Designing a minibinder against a CENP-V/GFA domain-containing protein

The target is a CENP-V/GFA domain-containing protein from Gammaproteobacteria.

Target sequence: MKFPITGGCLCGAVRYEIGAKPVRMVNCHCRTCQKSSGSPYMALLFVPASALKVDGNYREFPTVAASGNTVYRAFCPQCGTPLFGRNSAFTQLRPVAAMSLDDPDLYRPELDMWVADAPSWDLMNPGLPKYPGNFWQTAD

Starting binder: LNLAKMPPGEPMFYFEVRYEEIKYLWSEGMSKSELEAAIQEVLDQIDKYLSPNYPDAIDMKRRLNELLAEVRAQ

In silico complex, binder last:
């Protein structure tokens, strides 16, 4: 894998570089990801926050989770492309919308999470592990 | 970040994030002493929160100790 991994929004106003190997690549089927993407799931790369460098002005939309943490979803205010996020509970981690990568073939999904929210027509790769909620919150 | 709130089924996710972060910070010029401290912090957290017999913990500790040796040799 060659660094930096690059991406950006549809109109080019927001660009980013990823300087570190993604820790996980996951399909998130939660209702918030459905609404923010307009798709049955969002393809997510999880990267160290320090390794994500952004150029351009993006806007964030906050959602307060039941745990009390805030999830911020960043998007381009010109074209609406979802780009990346941050979670107040895991400040060292940045989810990145994998379909905003310049090379979408770098995405290799490892699992499906939040499958409890998936609509009945959401067909998934049966060879991937399935998590009803977050893959890191199995017995909270 | 509060490790006591990490889900029991995926505690390795946090440690993997820290491992990749340390490698990135090293490539960006973080000092030897800061890198050693960061690596040791993660090793200590693994010992605090995971069984010493958990295979993924053993492997992460091996990788972190290899990284520590490389940092010390620079």
């Amino acid at each position: 894998m060659k660094f930096p991994i690059t991406g950006g929004c549809l109109c080019g106003a927001v660009r980013y570089e990823i300087g570190a190997k993604p820790v996980r690549m996951v399909n998130c089927h939660c209702r918030t990801c459905q609404k923010s993407s307009g798709s049955p799931y969002m393809a997510l790369l999880f990267v160290p926050a320090s390794a994500l460098k952004v150029d351009g002005n993006y806007r964030e939309f906050p959602t307060v989770a039941a745990s009390g943490n805030t999830v911020y979803r960043a998007f381009c205010p010109q074209c609406g492309t979802p780009l990346f996020g941050r979670n107040s509970a895991f400040t060292q981690l940045r989810p990145v919308a994998a379909m905003s990568l310049d090379d979408p073939d770098l995405y290799r999904p490892e699992l499906d999470m939040w499958v409890a929210d998936a609509p009945s027509w959401d067909l998934m790769n049966p060879g991937l592990p399935k998590y009803p909620g977050n893959f890191w919150q199995t017995a909270d | 970040l509060n490790l006591a709130k990490m889900p029991p089924g995926e505690p390795m996710f946090y440690f993997e994030v820290r491992y990749e972060e340390i490698k990135y910070l090293w490539s960006e010029g973080m000092s030897k002493s800061e890198l050693e401290a960061a690596i040791q912090e993660v090793l200590d957290q693994i010992d605090k929160y995971l069984s010493p017999n958990y295979p993924d913990a053993i492997d992460m500790k091996r990788r972190l100790n290899e990284l520590l040796a490389e940092v010390r040799a620079q």

Every structure and binding outcome here comes from computational prediction rather than measurement.

1. Does changing binder Glu21 to Arg damage predicted binding? It does, severely. In the starting design, Glu21 lies in the first helix against target Pro48; with arginine, the binder cannot be placed reliably. The longer side chain and reversed charge may both be unsuitable. The starting design remains the parent sequence, the best so far and the basis for the next candidate.

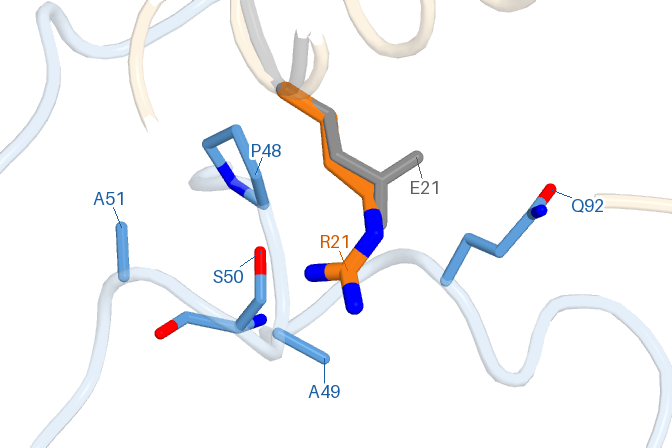
Glu21 to Arg, overlaid on the earlier pose near target Pro48 and Ser50, with the old side chain gray, the new one orange and target residues blue. In every panel, a dashed line is a polar contact in that particular model; a bond that most other predictions lack is treated as absent in the text.

2. Is predicted binding stronger or weaker after changing binder Phe13 to Leu? Stronger. From the first helix, phenylalanine touches target Val23, Arg24, Phe46, Leu93, Phe135 and Trp136. Leucine meets target Phe90 and Phe135, while binder Val17 gains contact with target Pro48. The smaller side chain may let the helix settle differently, though the contacts do not fully explain the gain. This candidate becomes the parent sequence.

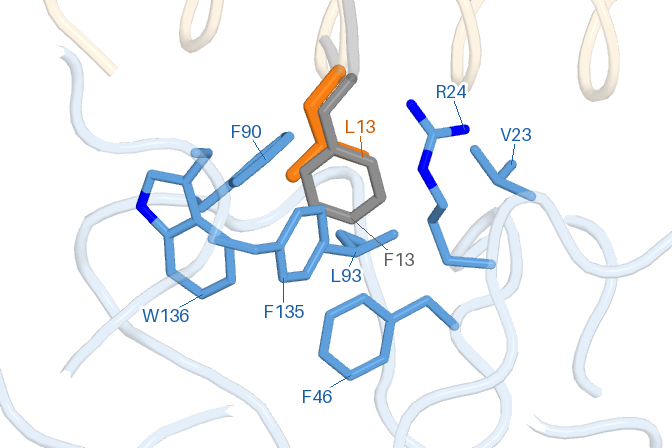
Phe13 to Leu among target Phe46, Phe90, Phe135 and Trp136.

3. True or false: changing binder Glu21 to Gln makes little difference to predicted binding? False; it deteriorates sharply. Glu21 now rests against target Pro48 and hydrogen-bonds to target Ser50, whereas the glutamine candidate has no dependable pose. The side chains are similar in size, which suggests that the charged carboxylate, a strong hydrogen-bond acceptor, matters. Glu21 stays.

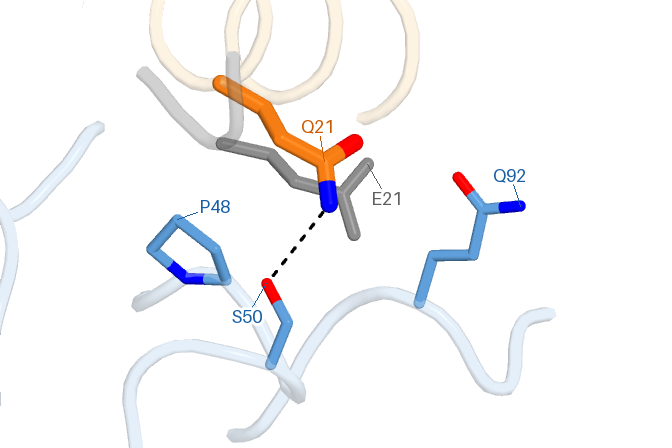
Glu21 to Gln beside target Pro48, Ser50 and Gln92.

4. Do the binder replacements Leu13 to Phe and Leu50 to Met harm predicted binding? They don't; it holds about steady. Phenylalanine keeps leucine's partners and regains its earlier ones, but the pose shifts and binder Val17 leaves target Pro48. Loop position 50 makes no lasting target contact either way. Touching more residues is evidently no guarantee of improvement, and neither replacement is kept.

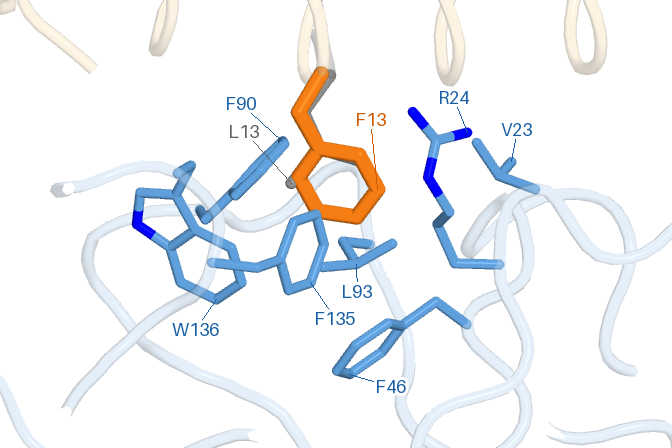
Leu13 to Phe with target Val23, Arg24, Phe46, Phe90, Leu93, Phe135 and Trp136.

5. Which describes predicted binding with binder Val17 to Thr, Tyr24 to Ile and Glu28 to Trp: stronger or weaker? Much weaker, with no reliable pose. Along the parent's first helix, Val17 contacts target Val23, Pro48, Gln92 and Leu93; Tyr24 covers target Gly19, Ala20, Ser50 and Ala51; and Glu28 forms a salt bridge with target Lys53. Added polarity, a lost ring or a lost charge could each contribute. All are discarded.

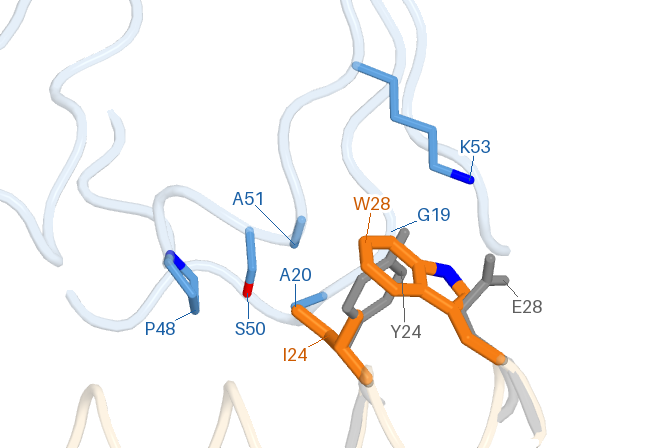
Tyr24 to Ile and Glu28 to Trp, overlaid on the earlier pose near target Gly19, Ala51 and Lys53.

6. Is it true that changing binder Tyr14 to Val has little effect on predicted binding? Yes. This helix tyrosine touches target Phe90 and Gln92, while valine has no consistent partner. Binder Leu13 also trades target Phe90 for Leu93. The ring appears dispensable, but removing it brings no clear gain, so the parent sequence stands.

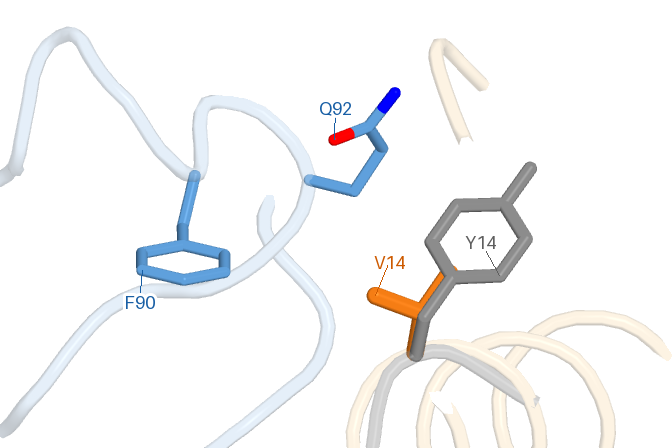
Tyr14 to Val near target Phe90 and Gln92.

7. Does predicted binding suffer with binder Glu16 to Trp and Tyr24 to Ile? It does, greatly, and no convincing pose emerges. The helix gives up the glutamate that pairs with target Arg24 and the ring that lies across target Gly19, Ala20, Ser50 and Ala51. A branched isoleucine may cover these small residues poorly, but the bulky tryptophan could equally be responsible. Neither is kept.

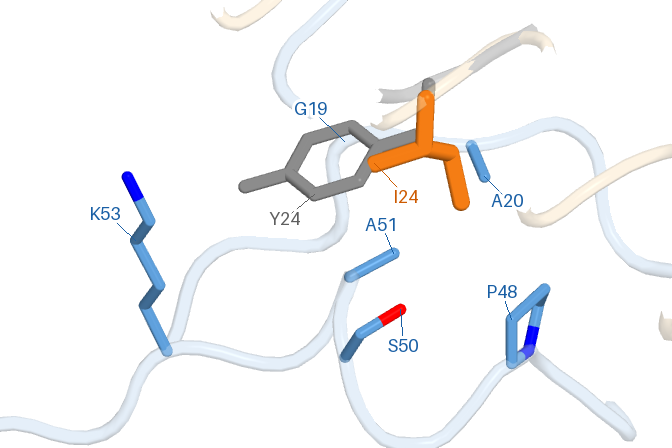
Tyr24 to Ile, overlaid on the earlier pose near target Gly19, Ala20, Ser50 and Ala51.

8. Do binder Glu20 to Asp and Glu28 to Phe make predicted binding stronger or weaker? Far weaker, and the binder's placement becomes uncertain. In the parent helix, Glu20 lies against target Lys21 and Val23, and Glu28 pairs with target Lys53. Aspartate keeps the charge but shortens the reach, while phenylalanine cannot form a salt bridge. Either might explain the decline, and both are dropped.

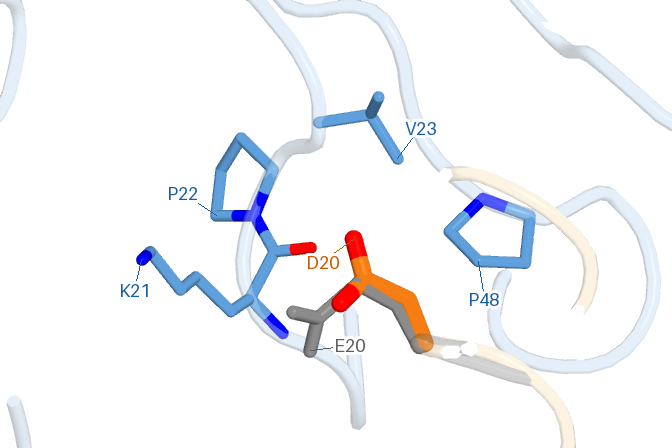
Glu20 to Asp, overlaid on the earlier pose near target Lys21 and Val23.

9. True or false: changing binder Glu16 to Met leaves predicted binding much as it is? True. The salt bridge with target Arg24 gives way to packing against target Val23 and Arg24. Methionine's flexible, nonpolar chain may make up for the lost pairing, so a charge seems optional here. The parent sequence retains Glu16.

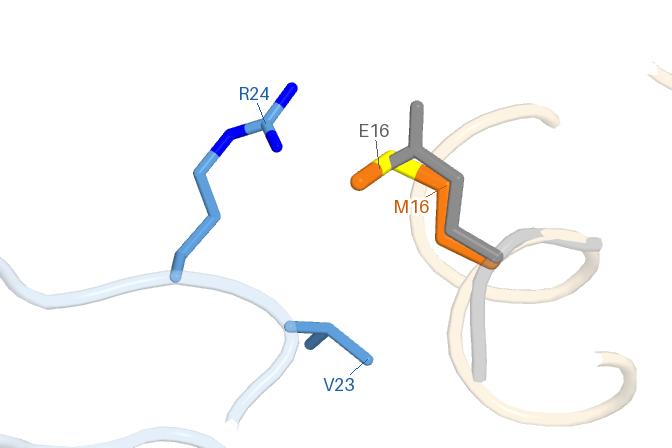
Glu16 to Met beside target Val23 and Arg24.

10. Do binder Pro7 to Asn, Gly9 to Arg and Trp26 to Arg damage predicted binding? They don't; it improves greatly. In the parent loop, Pro7 has no stable partner and Gly9 only grazes target Trp136. Asn7 now hydrogen-bonds to the backbone of target Phe135, makes a backbone-to-backbone hydrogen bond with target Trp136 and touches target Gln137, while Arg9 leans on target Tyr131. Helix position 26 stays uninvolved.

Nearby, binder Lys5 gains a backbone hydrogen bond with target Thr138, and binder Glu10 leaves target Trp136 to form a salt bridge with target Arg24 and a hydrogen bond with target Tyr131. Binder Tyr14 loses target Gln92. Proline is rigid and lacks a backbone NH, so removing it may let the loop pair with the target, though no replacement is tested alone. All three enter the parent sequence.

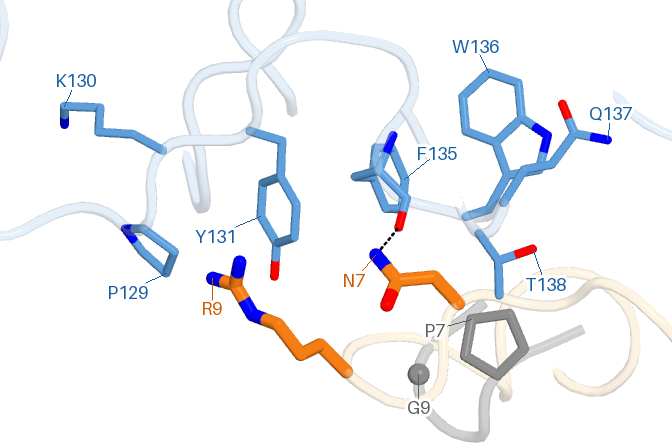
Pro7 to Asn and Gly9 to Arg near target Tyr131, Phe135 and Trp136, with the old binder overlaid on the new pose.

11. Is binding expected to be stronger or weaker with binder Lys5 to Asn? Weaker. The backbone hydrogen bond with target Thr138 fades to a glancing contact, the pose shifts, and binder Asn7 loses its hydrogen bonds to target Phe135 and Trp136. New packing by binder Glu10, Tyr14 and Val17 apparently cannot offset the loosened loop. Lys5 stays.

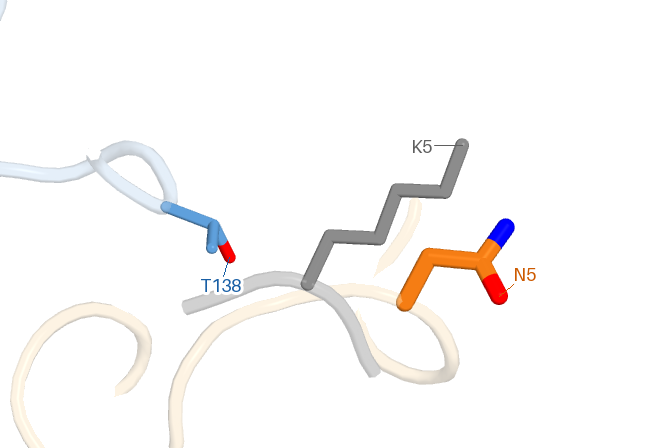
Lys5 to Asn beside target Thr138.

12. Is it true that changing binder Glu21 to Thr hardly alters predicted binding? No; it worsens. Glutamate contacts target Pro48 and hydrogen-bonds to target Ser50, whereas threonine only brushes them, probably because it is too short. Binder Val17 gains target Phe90, but binder Glu16 loses target Val23. Glu21 is retained again.

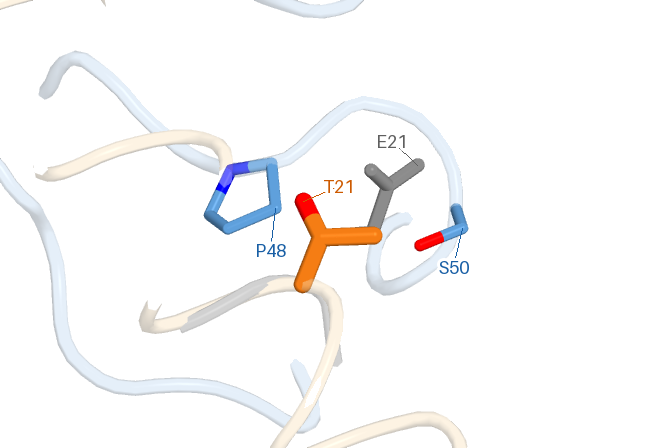
Glu21 to Thr near target Pro48 and Ser50.

13. Do binder Leu1 to Ile and Val17 to Leu impair predicted binding? They don't; it improves. At the chain's tip, isoleucine preserves a backbone hydrogen bond with target Ala89 and contact with target Phe90. Leu17 keeps target Val23, Pro48 and Gln92 and adds Val47, Phe90 and Leu93, while binder Lys5 gains a salt bridge with target Asp140. Fuller occupation of a mostly hydrophobic patch is a plausible cause, although the replacements are not separated. Both join the parent sequence.

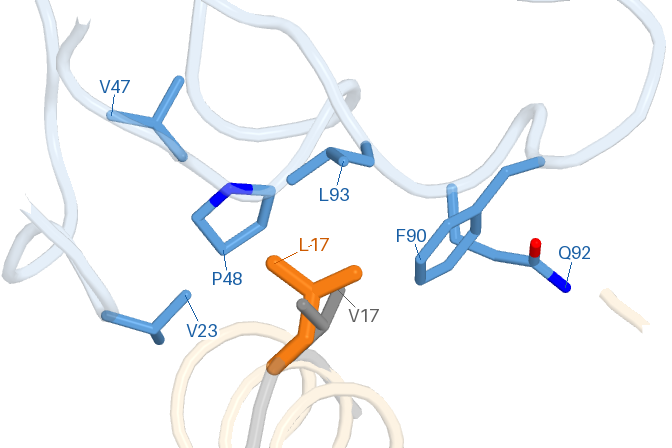
Val17 to Leu among target Val23, Val47, Pro48, Phe90, Gln92 and Leu93.

14. Does changing binder Leu13 to Val strengthen or weaken predicted binding? It weakens it greatly. Leucine nestles among target Phe46, Phe90, Phe135 and Trp136; valine loses the first two and picks up target Arg24. Binder Glu10 also loses its hydrogen bond to target Tyr131, and binder Leu17 leaves target Val47. Valine may be too short for this aromatic cluster, and it suits helices less well. Leu13 stays.

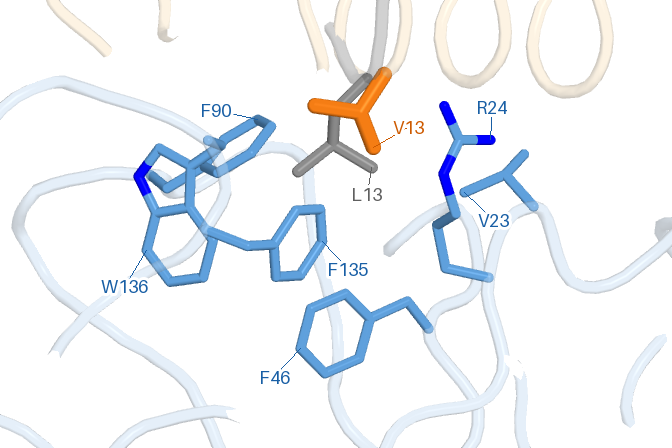
Leu13 to Val with target Arg24, Phe46, Phe90, Phe135 and Trp136.

15. True or false: predicted binding changes very little with binder Glu20 to Asn? False; it declines. Packing against target Lys21 and Val23 is exchanged for a hydrogen bond to that lysine's backbone. Binder Leu13 gains target Val23, while binder Leu17 loses target Val47. Glutamate's reach or charge seems worth more than the new bond, and the parent sequence is unchanged.

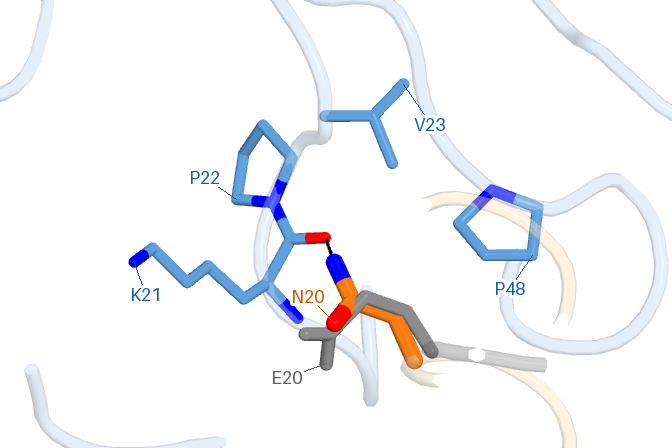
Glu20 to Asn near target Lys21 and Val23.

16. Does binder Lys5 to Asn hurt predicted binding in the current parent sequence? It doesn't; the two are about equal. The salt bridge with target Asp140 disappears, as does packing of binder Asn7 on target Phe135 and binder Arg9 on target Tyr131. This time, however, the backbone hydrogen bond with target Thr138 survives, which may explain the contrast with candidate 11. The replacement is not adopted.

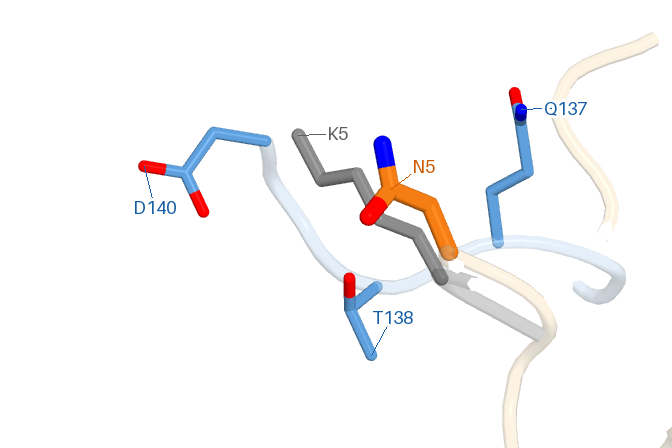
Lys5 to Asn near target Gln137, Thr138 and Asp140.

17. With binder Glu16 to Ile, Leu17 to Ile and Glu28 to Lys, is predicted binding stronger or weaker? Much weaker. Position 16 trades its salt bridge with target Arg24 for contact with target Val23, and position 17 loses target Val47 and Gln92. Position 28, formerly paired with target Lys53, now shares its charge and finds no lasting partner. Since methionine is tolerated at 16, the other losses may matter more, but that remains an inference. None is kept.

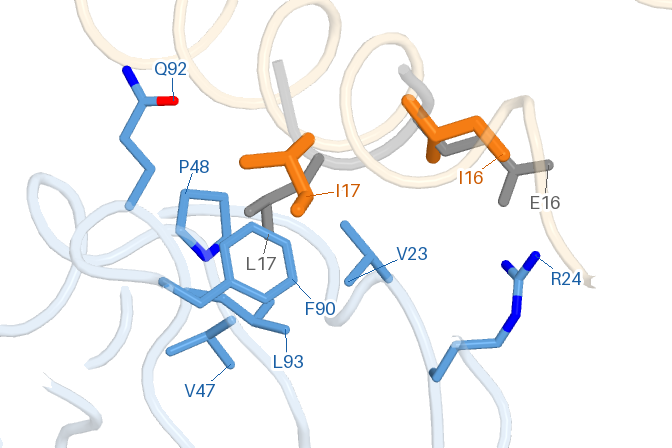
Leu17 to Ile and Glu16 to Ile with target Val23, Arg24, Val47 and Gln92.

The best design overall is candidate 13, predicted to bind far better than the start. It carries Leu1 to Ile, Pro7 to Asn, Gly9 to Arg, Phe13 to Leu, Val17 to Leu and Trp26 to Arg.

Final binder: INLAKMNPREPMLYFELRYEEIKYLRSEGMSKSELEAAIQEVLDQIDKYLSPNYPDAIDMKRRLNELLAEVRAQ

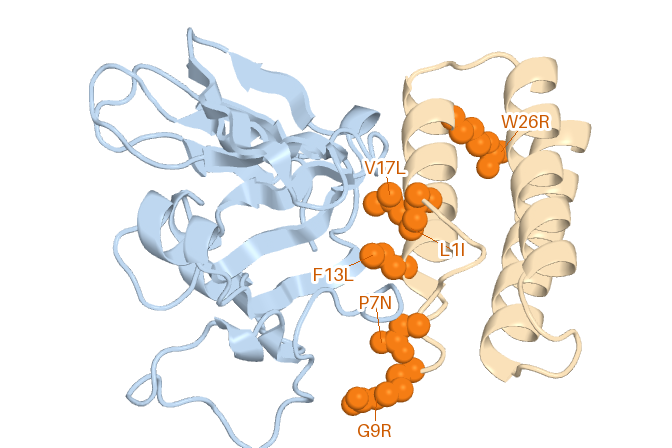
The final complex, with the target pale blue, the binder pale orange and side chains that differ from the start as orange spheres.

Against this target, the predictions favor a binder helix with a hydrophobic center and polar flanks. Leucine at binder position 13 suits the target's aromatic cluster, where phenylalanine offers no advantage and valine fares much worse. The best design also has leucine at 17, reaching target Val47 and Leu93. Glutamate is preferred at binder position 20, beside target Lys21, and at 21, where it hydrogen-bonds to target Ser50 and outperforms arginine, glutamine and threonine. Binder Tyr24 and Glu28 look worth preserving, though they are only ever replaced in combinations. Positions 14 and 16 are more forgiving, accepting valine and methionine respectively.

Ahead of the helix, the predictions favor a loop that hydrogen-bonds along the target backbone from Phe135 to Thr138, as seen with binder Lys5, Asn7 and Arg9, supported by Glu10 against target Arg24 and Tyr131. They argue against loosening that pairing, shortening binder Leu13, Glu20 or Glu21, and, less certainly, removing the negative charge opposite target Lys53.